The target is a beta/gamma crystallin 'Greek key' domain-containing protein from Pseudomonadota.

Target sequence: MKACYTAAALTAALLFFPASAQATCRIFQHRDYGGSGYTLHNFERMKMVRGESLGCTTNGHGGGCESTIYNPSWNDHVSSFRVKNGCTLTLWQHVNQGGARFRSNRSYRYVGDRWNDQASEALCTC

Starting nanobody, numbered sequentially along the chain: QVQLQESGGGLVQAGGSLRLSCAASGSTSNINLMGWYRQAPGKQREFVAISTKTRTGYAGSVKGRFTISRDNAKNTVYLQMNSLEPEDTAVYYCNVLKPMDQYWGQGTQVTVSA

The predicted pose of the binder on its target:
Amino acid sequence: MKACYTAAALTAALLFFPASAQATCRIFQHRDYGGSGYTLHNFERMKMVRGESLGCTTNGHGGGCESTIYNPSWNDHVSSFRVKNGCTLTLWQHVNQGGARFRSNRSYRYVGDRWNDQASEALCTC
Amino acid sequence: QVQLQESGGGLVQAGGSLRLSCAASGSTSNINLMGWYRQAPGKQREFVAISTKTRTGYAGSVKGRFTISRDNAKNTVYLQMNSLEPEDTAVYYCNVLKPMDQYWGQGTQVTVSA
């Protein structure tokens, strides 16, 4: 695991930094980031079938949180996605990590003809 | 479109309690899931709690201390936060899901002093 941060901030330096951009993945219904969009945060999973959405569970690593959202409306509707600030989006053709896998740390204006409207599960890891 | 208005944030001493509210207005039909996230300074936004029509769920760090509830007639979700600790200090964001769309509030600040 690459722990990039040390808690060494000692004093309030008068440095005006812009607010940190969120590390997220966002899936989109249409090409070119169009149509409905859904943002997944770190360790958020969407299973695109009927089910009871679960709250965060302890992932065993100091209070990190992994959650599963069930959303059948998104099944077979992902055409593009953005990833921001070091995240990786993983898509699966079938739920429960089944079928082909598409994994990327870069944004895609179009997931390609093979993958267009084929995803049934998504996971964002940052 | 759905508009979300959070309220109830503020300053409280460790061990204290706060109750957050988030009222949804606008096109509020078919709201499926309502929930809360938070973002502490210098950290990423993290999940806190969700409420579906039939279940609730919590982040491990708040389970047993925080309680989510909904008033469906008012399209309002609440977060009762008890036994607050300094590490609960964050901006708390309301989150609402309709089938294809996700909506966020602007956030309410919670500050827990030692």

Every structure and outcome here is a computed prediction, and none rests on a binding measurement.

## Met100Tyr

The starting nanobody is the first template. Its CDR3 residue Met100 nestles among the target's Gln29, Ser36, Ser73, Trp74 and His77. How does tyrosine fare there?

The modelled interface deteriorates, and methionine stays. The variant cannot be placed reliably on the target, so its contacts are unknown. A rigid ring may fit poorly where a flexible chain can adapt.

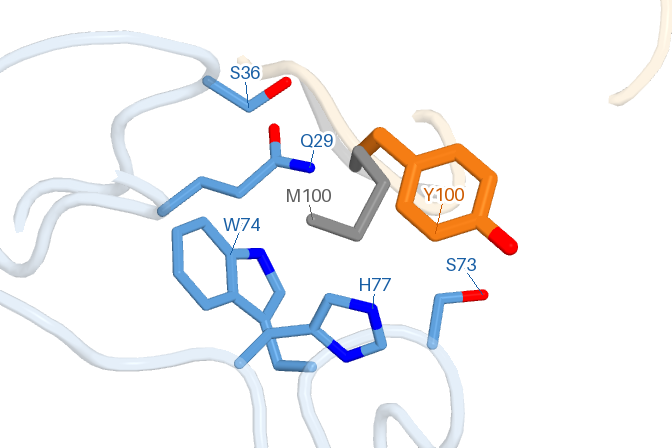
Met100Tyr, overlaid on the template's pose, with the old side chain gray, the new one orange and target residues including Gln29, Trp74 and His77 blue. Here and below, any dashes link polar atoms that lie close in one sampled model; a bond that most other predictions lack is treated as absent in the text.

## Leu97Thr

Leu97 in CDR3 lies against the target's Tyr38. What does a smaller, more polar threonine do?

It improves the modelled interface, and this variant becomes the template. Thr97 rests against the same tyrosine, so the contacts alone do not explain the gain. Less bulk or more polarity may suit this spot.

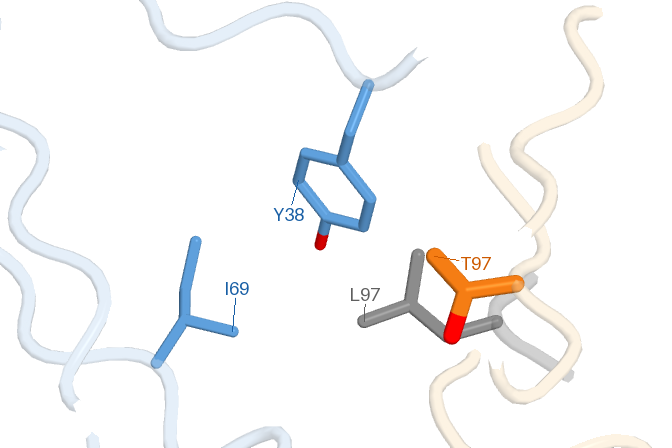
Leu97Thr with the target's Tyr38 and Ile69.

## Leu33Tyr

In CDR1, Leu33 contacts the target's Ser53. What follows if it becomes tyrosine?

The modelled interface is about the same, and the template keeps leucine. Tyr33 hydrogen-bonds to the backbone of the target's Tyr70, perhaps just trading one contact for another of similar worth.

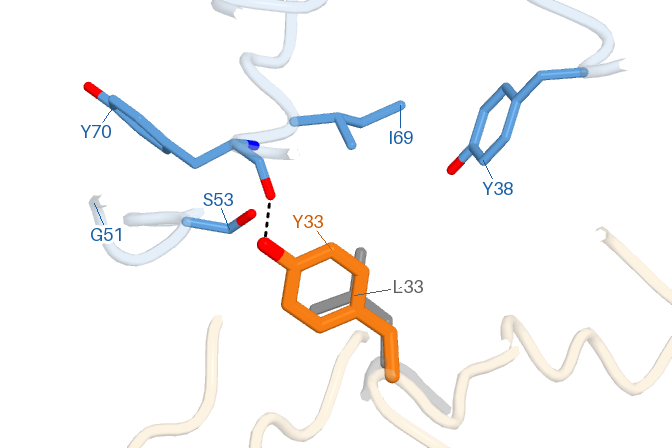
Leu33Tyr with target residues including Tyr38, Ser53 and Tyr70.

## Ile50Asp

Ile50 in CDR2 only grazes the target's Ser53, Leu54 and Gly55. What is the effect of a short, negatively charged aspartate?

The modelled interface deteriorates sharply, and the mutation is dropped. No dependable binding arrangement emerges. Aspartate may be repelled by the target's nearby Glu44, or lose contact with water without gaining a partner.

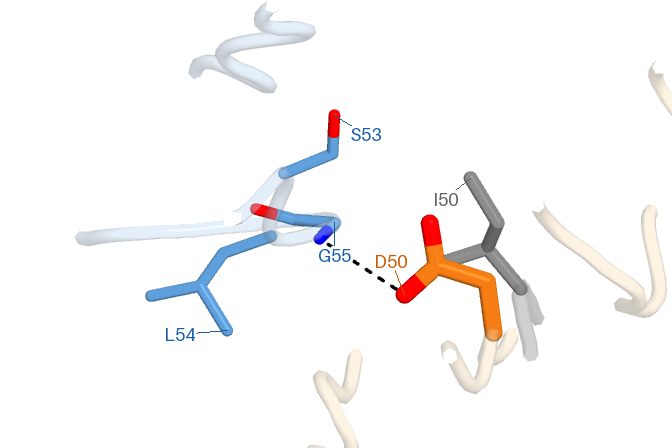
Ile50Asp with the target's Ser53, Leu54 and Gly55.

## Gln102Arg

Gln102 in CDR3 rests on the target's Tyr38 and Thr39 and hydrogen-bonds to the latter's backbone. How does arginine compare?

With arginine the modelled interface deteriorates greatly, so Gln102 remains. The variant's placement is uncertain, but a longer, charged side chain probably cannot reproduce glutamine's close fit and backbone bond.

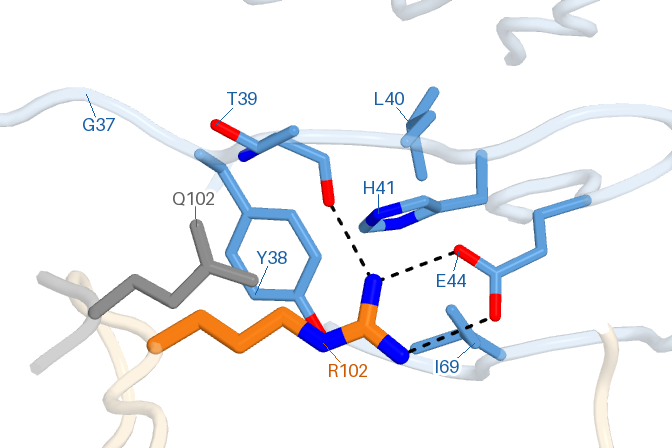
Gln102Arg with target residues including Tyr38, Thr39 and His41.

## Ala59Val

Ala59 in CDR2 makes faint contact with the target's Cys56. Does valine's extra bulk matter?

Little changes in the modelled interface, and alanine is retained. Val59 brushes the target's Cys56 and Cys65, apparently too lightly to count.

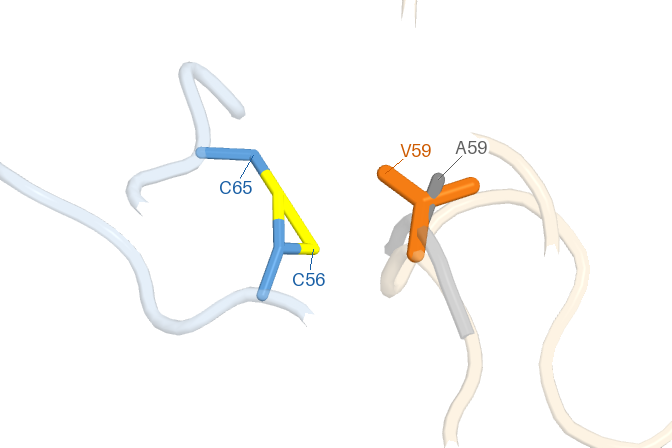
Ala59Val with the target's Cys56 and Cys65.

## Asn32Phe

Asn32 in CDR1 just reaches the target's Tyr70. What happens with an aromatic phenylalanine?

The modelled interface holds roughly steady, and the mutation is not kept. Phe32 settles against the target's Asn71, a polar neighbour that may offer a hydrophobic ring little.

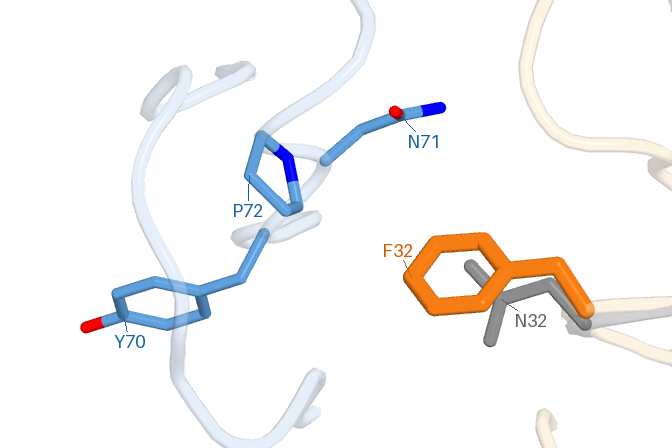
Asn32Phe with the target's Tyr70, Asn71 and Pro72.

## Ile50Arg

The template's Ile50 still skims the target's Ser53, Leu54 and Gly55. What does a long, positively charged arginine do here?

The modelled interface improves, and Arg50 joins Thr97 in the template. On the target, it forms a salt bridge with Glu44, contacts Ser53, and hydrogen-bonds to Ser67 and the Leu54 backbone. These gains seem to outweigh two losses: binder Thr52 leaves target Ser53, and binder Thr54 loses its hydrogen bond to target Glu52. An acidic partner within reach would explain why arginine and aspartate have opposite effects.

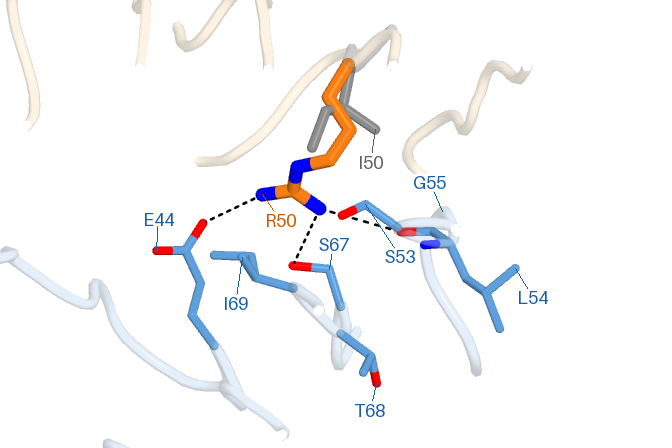
Ile50Arg with target residues including Glu44, Ser53, Leu54 and Ser67.

## Thr97Ser

The binder's Thr97 sits against the target's Tyr38. What if serine replaces it, keeping the hydroxyl without the methyl group?

The modelled interface is essentially unchanged, so threonine stays. Ser97 hydrogen-bonds to Tyr38, which may offset the lost packing. Either small hydroxyl residue appears to suit this position.

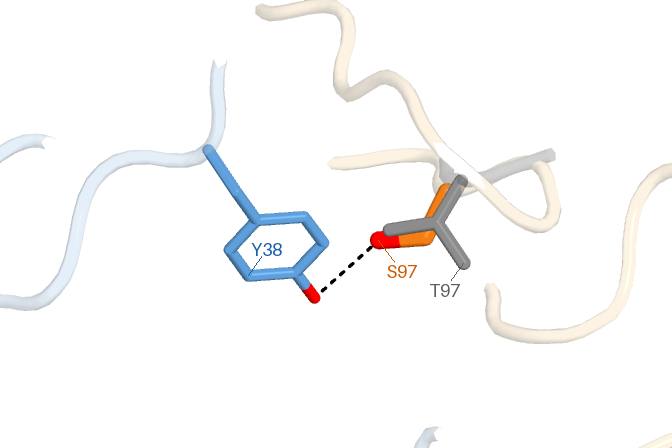
Thr97Ser with the target's Tyr38.

## Arg55Thr

Arg55 in CDR2 lies alongside the target's Glu52. How does a short, neutral threonine compare?

It leaves the modelled interface much as it was, and the template keeps arginine. Thr55 maintains the contact and adds a hydrogen bond to Glu52, while binder Phe47 loses contact with target Gly55. A positive charge seems dispensable here.

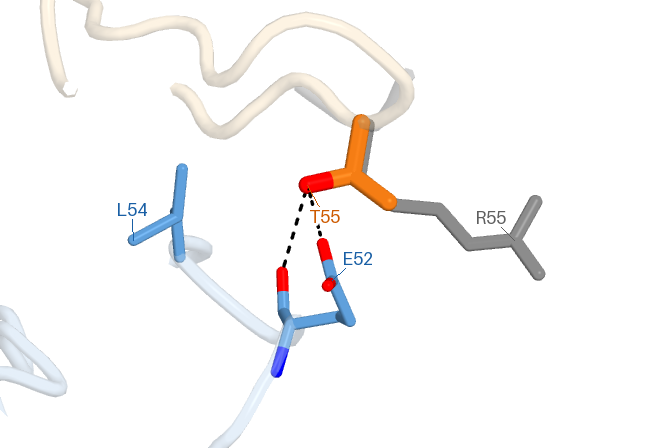
Arg55Thr with the target's Glu52 and Leu54.

## Pro99Gly

Pro99 in CDR3 hydrogen-bonds through its backbone to the target's Asn71. What comes of exchanging rigid proline for flexible glycine?

This exchange improves the modelled interface and is carried forward. Gly99 preserves the backbone bond, and binder Thr97 gains a hydrogen bond to target Tyr38. A freer backbone plausibly lets the loop settle into a closer fit.

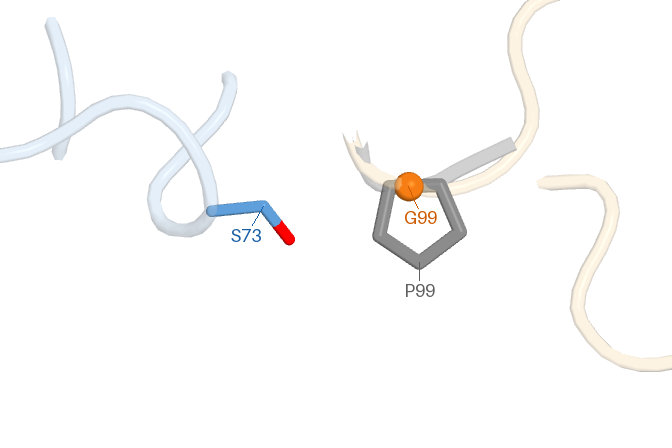
Pro99Gly with the target's Ser73.

## Thr56Ser

Thr56 in CDR2 has only a glancing contact with the target's Leu54. Does trimming it to serine make a difference?

The modelled interface shows no real change, and the template stands. Ser56 has no consistent target contact, suggesting that threonine's light touch contributes little.

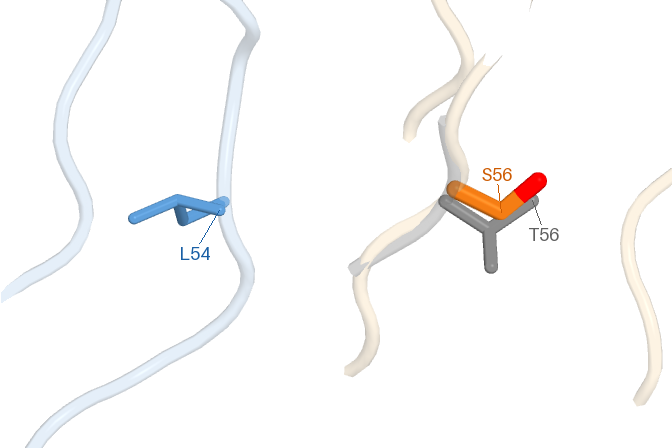
Thr56Ser with the target's Leu54.

## Thr56Leu

What if the binder's Thr56, at the fringe of the target's Leu54, becomes a larger, hydrophobic leucine?

The modelled interface stays about level, and threonine is kept. Leu56 also only brushes Leu54, so this position probably lies too far out for size to matter much.

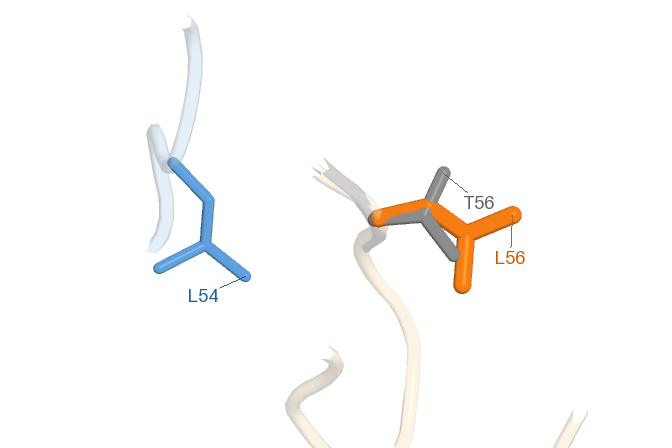
Thr56Leu with the target's Leu54.

## Tyr58Ile

Tyr58 in CDR2 scarcely reaches the target's Cys56. How does a branched isoleucine fare?

The variant's modelled interface is comparable to the template's, and it is not adopted. Ile58 grazes target Gly55 and Cys56, while binder Gln44 gains a hydrogen bond to the backbone of target Ala21. The contacts do not show why that bond brings no benefit.

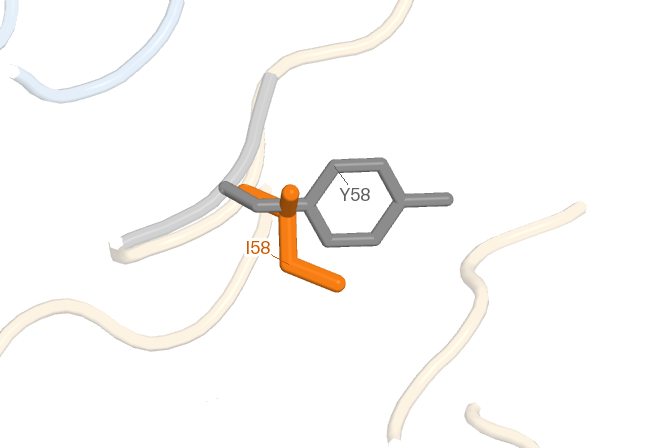
Tyr58Ile, with no target residue near enough to be drawn.

## Thr54Asp

In the current template, CDR2's Thr54 is in marginal contact with the target's Glu52. What does aspartate do beside this acid?

The modelled interface hardly changes, and Thr54 remains. Asp54 makes no lasting target contact and may avoid repulsion by facing the solvent.

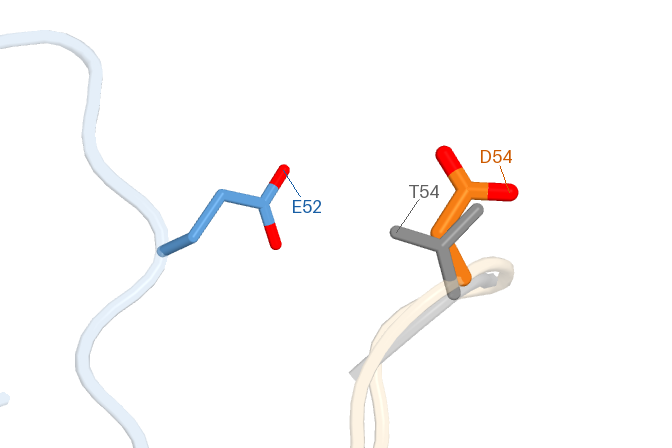
Thr54Asp with the target's Glu52.

## Ala59Val in a different template

With Arg50 and Gly99 in place, the binder's Ala59 lightly touches the target's Cys56 and Cys65. What does valine do in this setting?

Once more the modelled interface is about the same, and alanine stays. Val59 now sits more fully against Cys56, but this packing appears to add little.

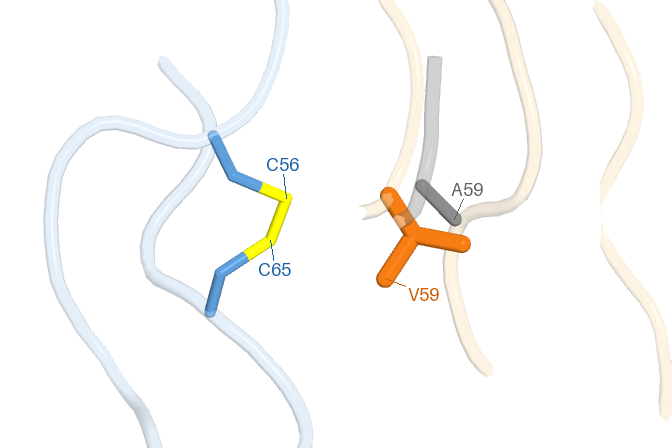
Ala59Val beside the target's Cys56 and Cys65.

## What the target wants from a binder

The best design carries Ile50Arg, Leu97Thr and Pro99Gly. Its modelled interface improves greatly on the starting one and is predicted with confidence.

Its sequence: QVQLQESGGGLVQAGGSLRLSCAASGSTSNINLMGWYRQAPGKQREFVARSTKTRTGYAGSVKGRFTISRDNAKNTVYLQMNSLEPEDTAVYYCNVTKGMDQYWGQGTQVTVSA

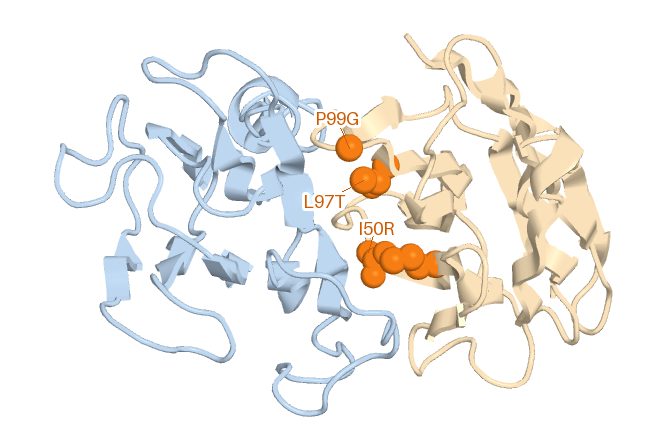
The final complex, with the target pale blue, the binder pale orange and the mutations Ile50Arg, Leu97Thr and Pro99Gly as orange spheres.

The predictions favor a CDR3 that fits closely without added bulk. That means a small hydroxyl residue at 97 beside target Tyr38, glycine at 99 with its backbone bond to target Asn71, flexible methionine at 100 against target Trp74 and its neighbours, and glutamine at 102 bonding to the backbone of target Thr39. In CDR2, they favor a long, positive side chain at 50 that reaches target Glu44 and Ser67.

Other modelled contacts come from positions never mutated, so their importance is untested. The binder's Asp101 bonds to target Ser36, and its framework residues Tyr37, Arg45 and Trp104 gather around target His41. Binder Tyr37, Gln39 and Gln44 bond to target Glu44, Gln22 and the Ala23 backbone respectively, while binder Phe47 lies against target Cys56 and Ser67.

The predictions disfavor tyrosine at binder position 100 and, more strongly, aspartate at 50 and arginine at 102. They are largely indifferent to the mutations tried at 32, 33, 54, 55, 56, 58 and 59, even those that add a hydrogen bond or extra packing.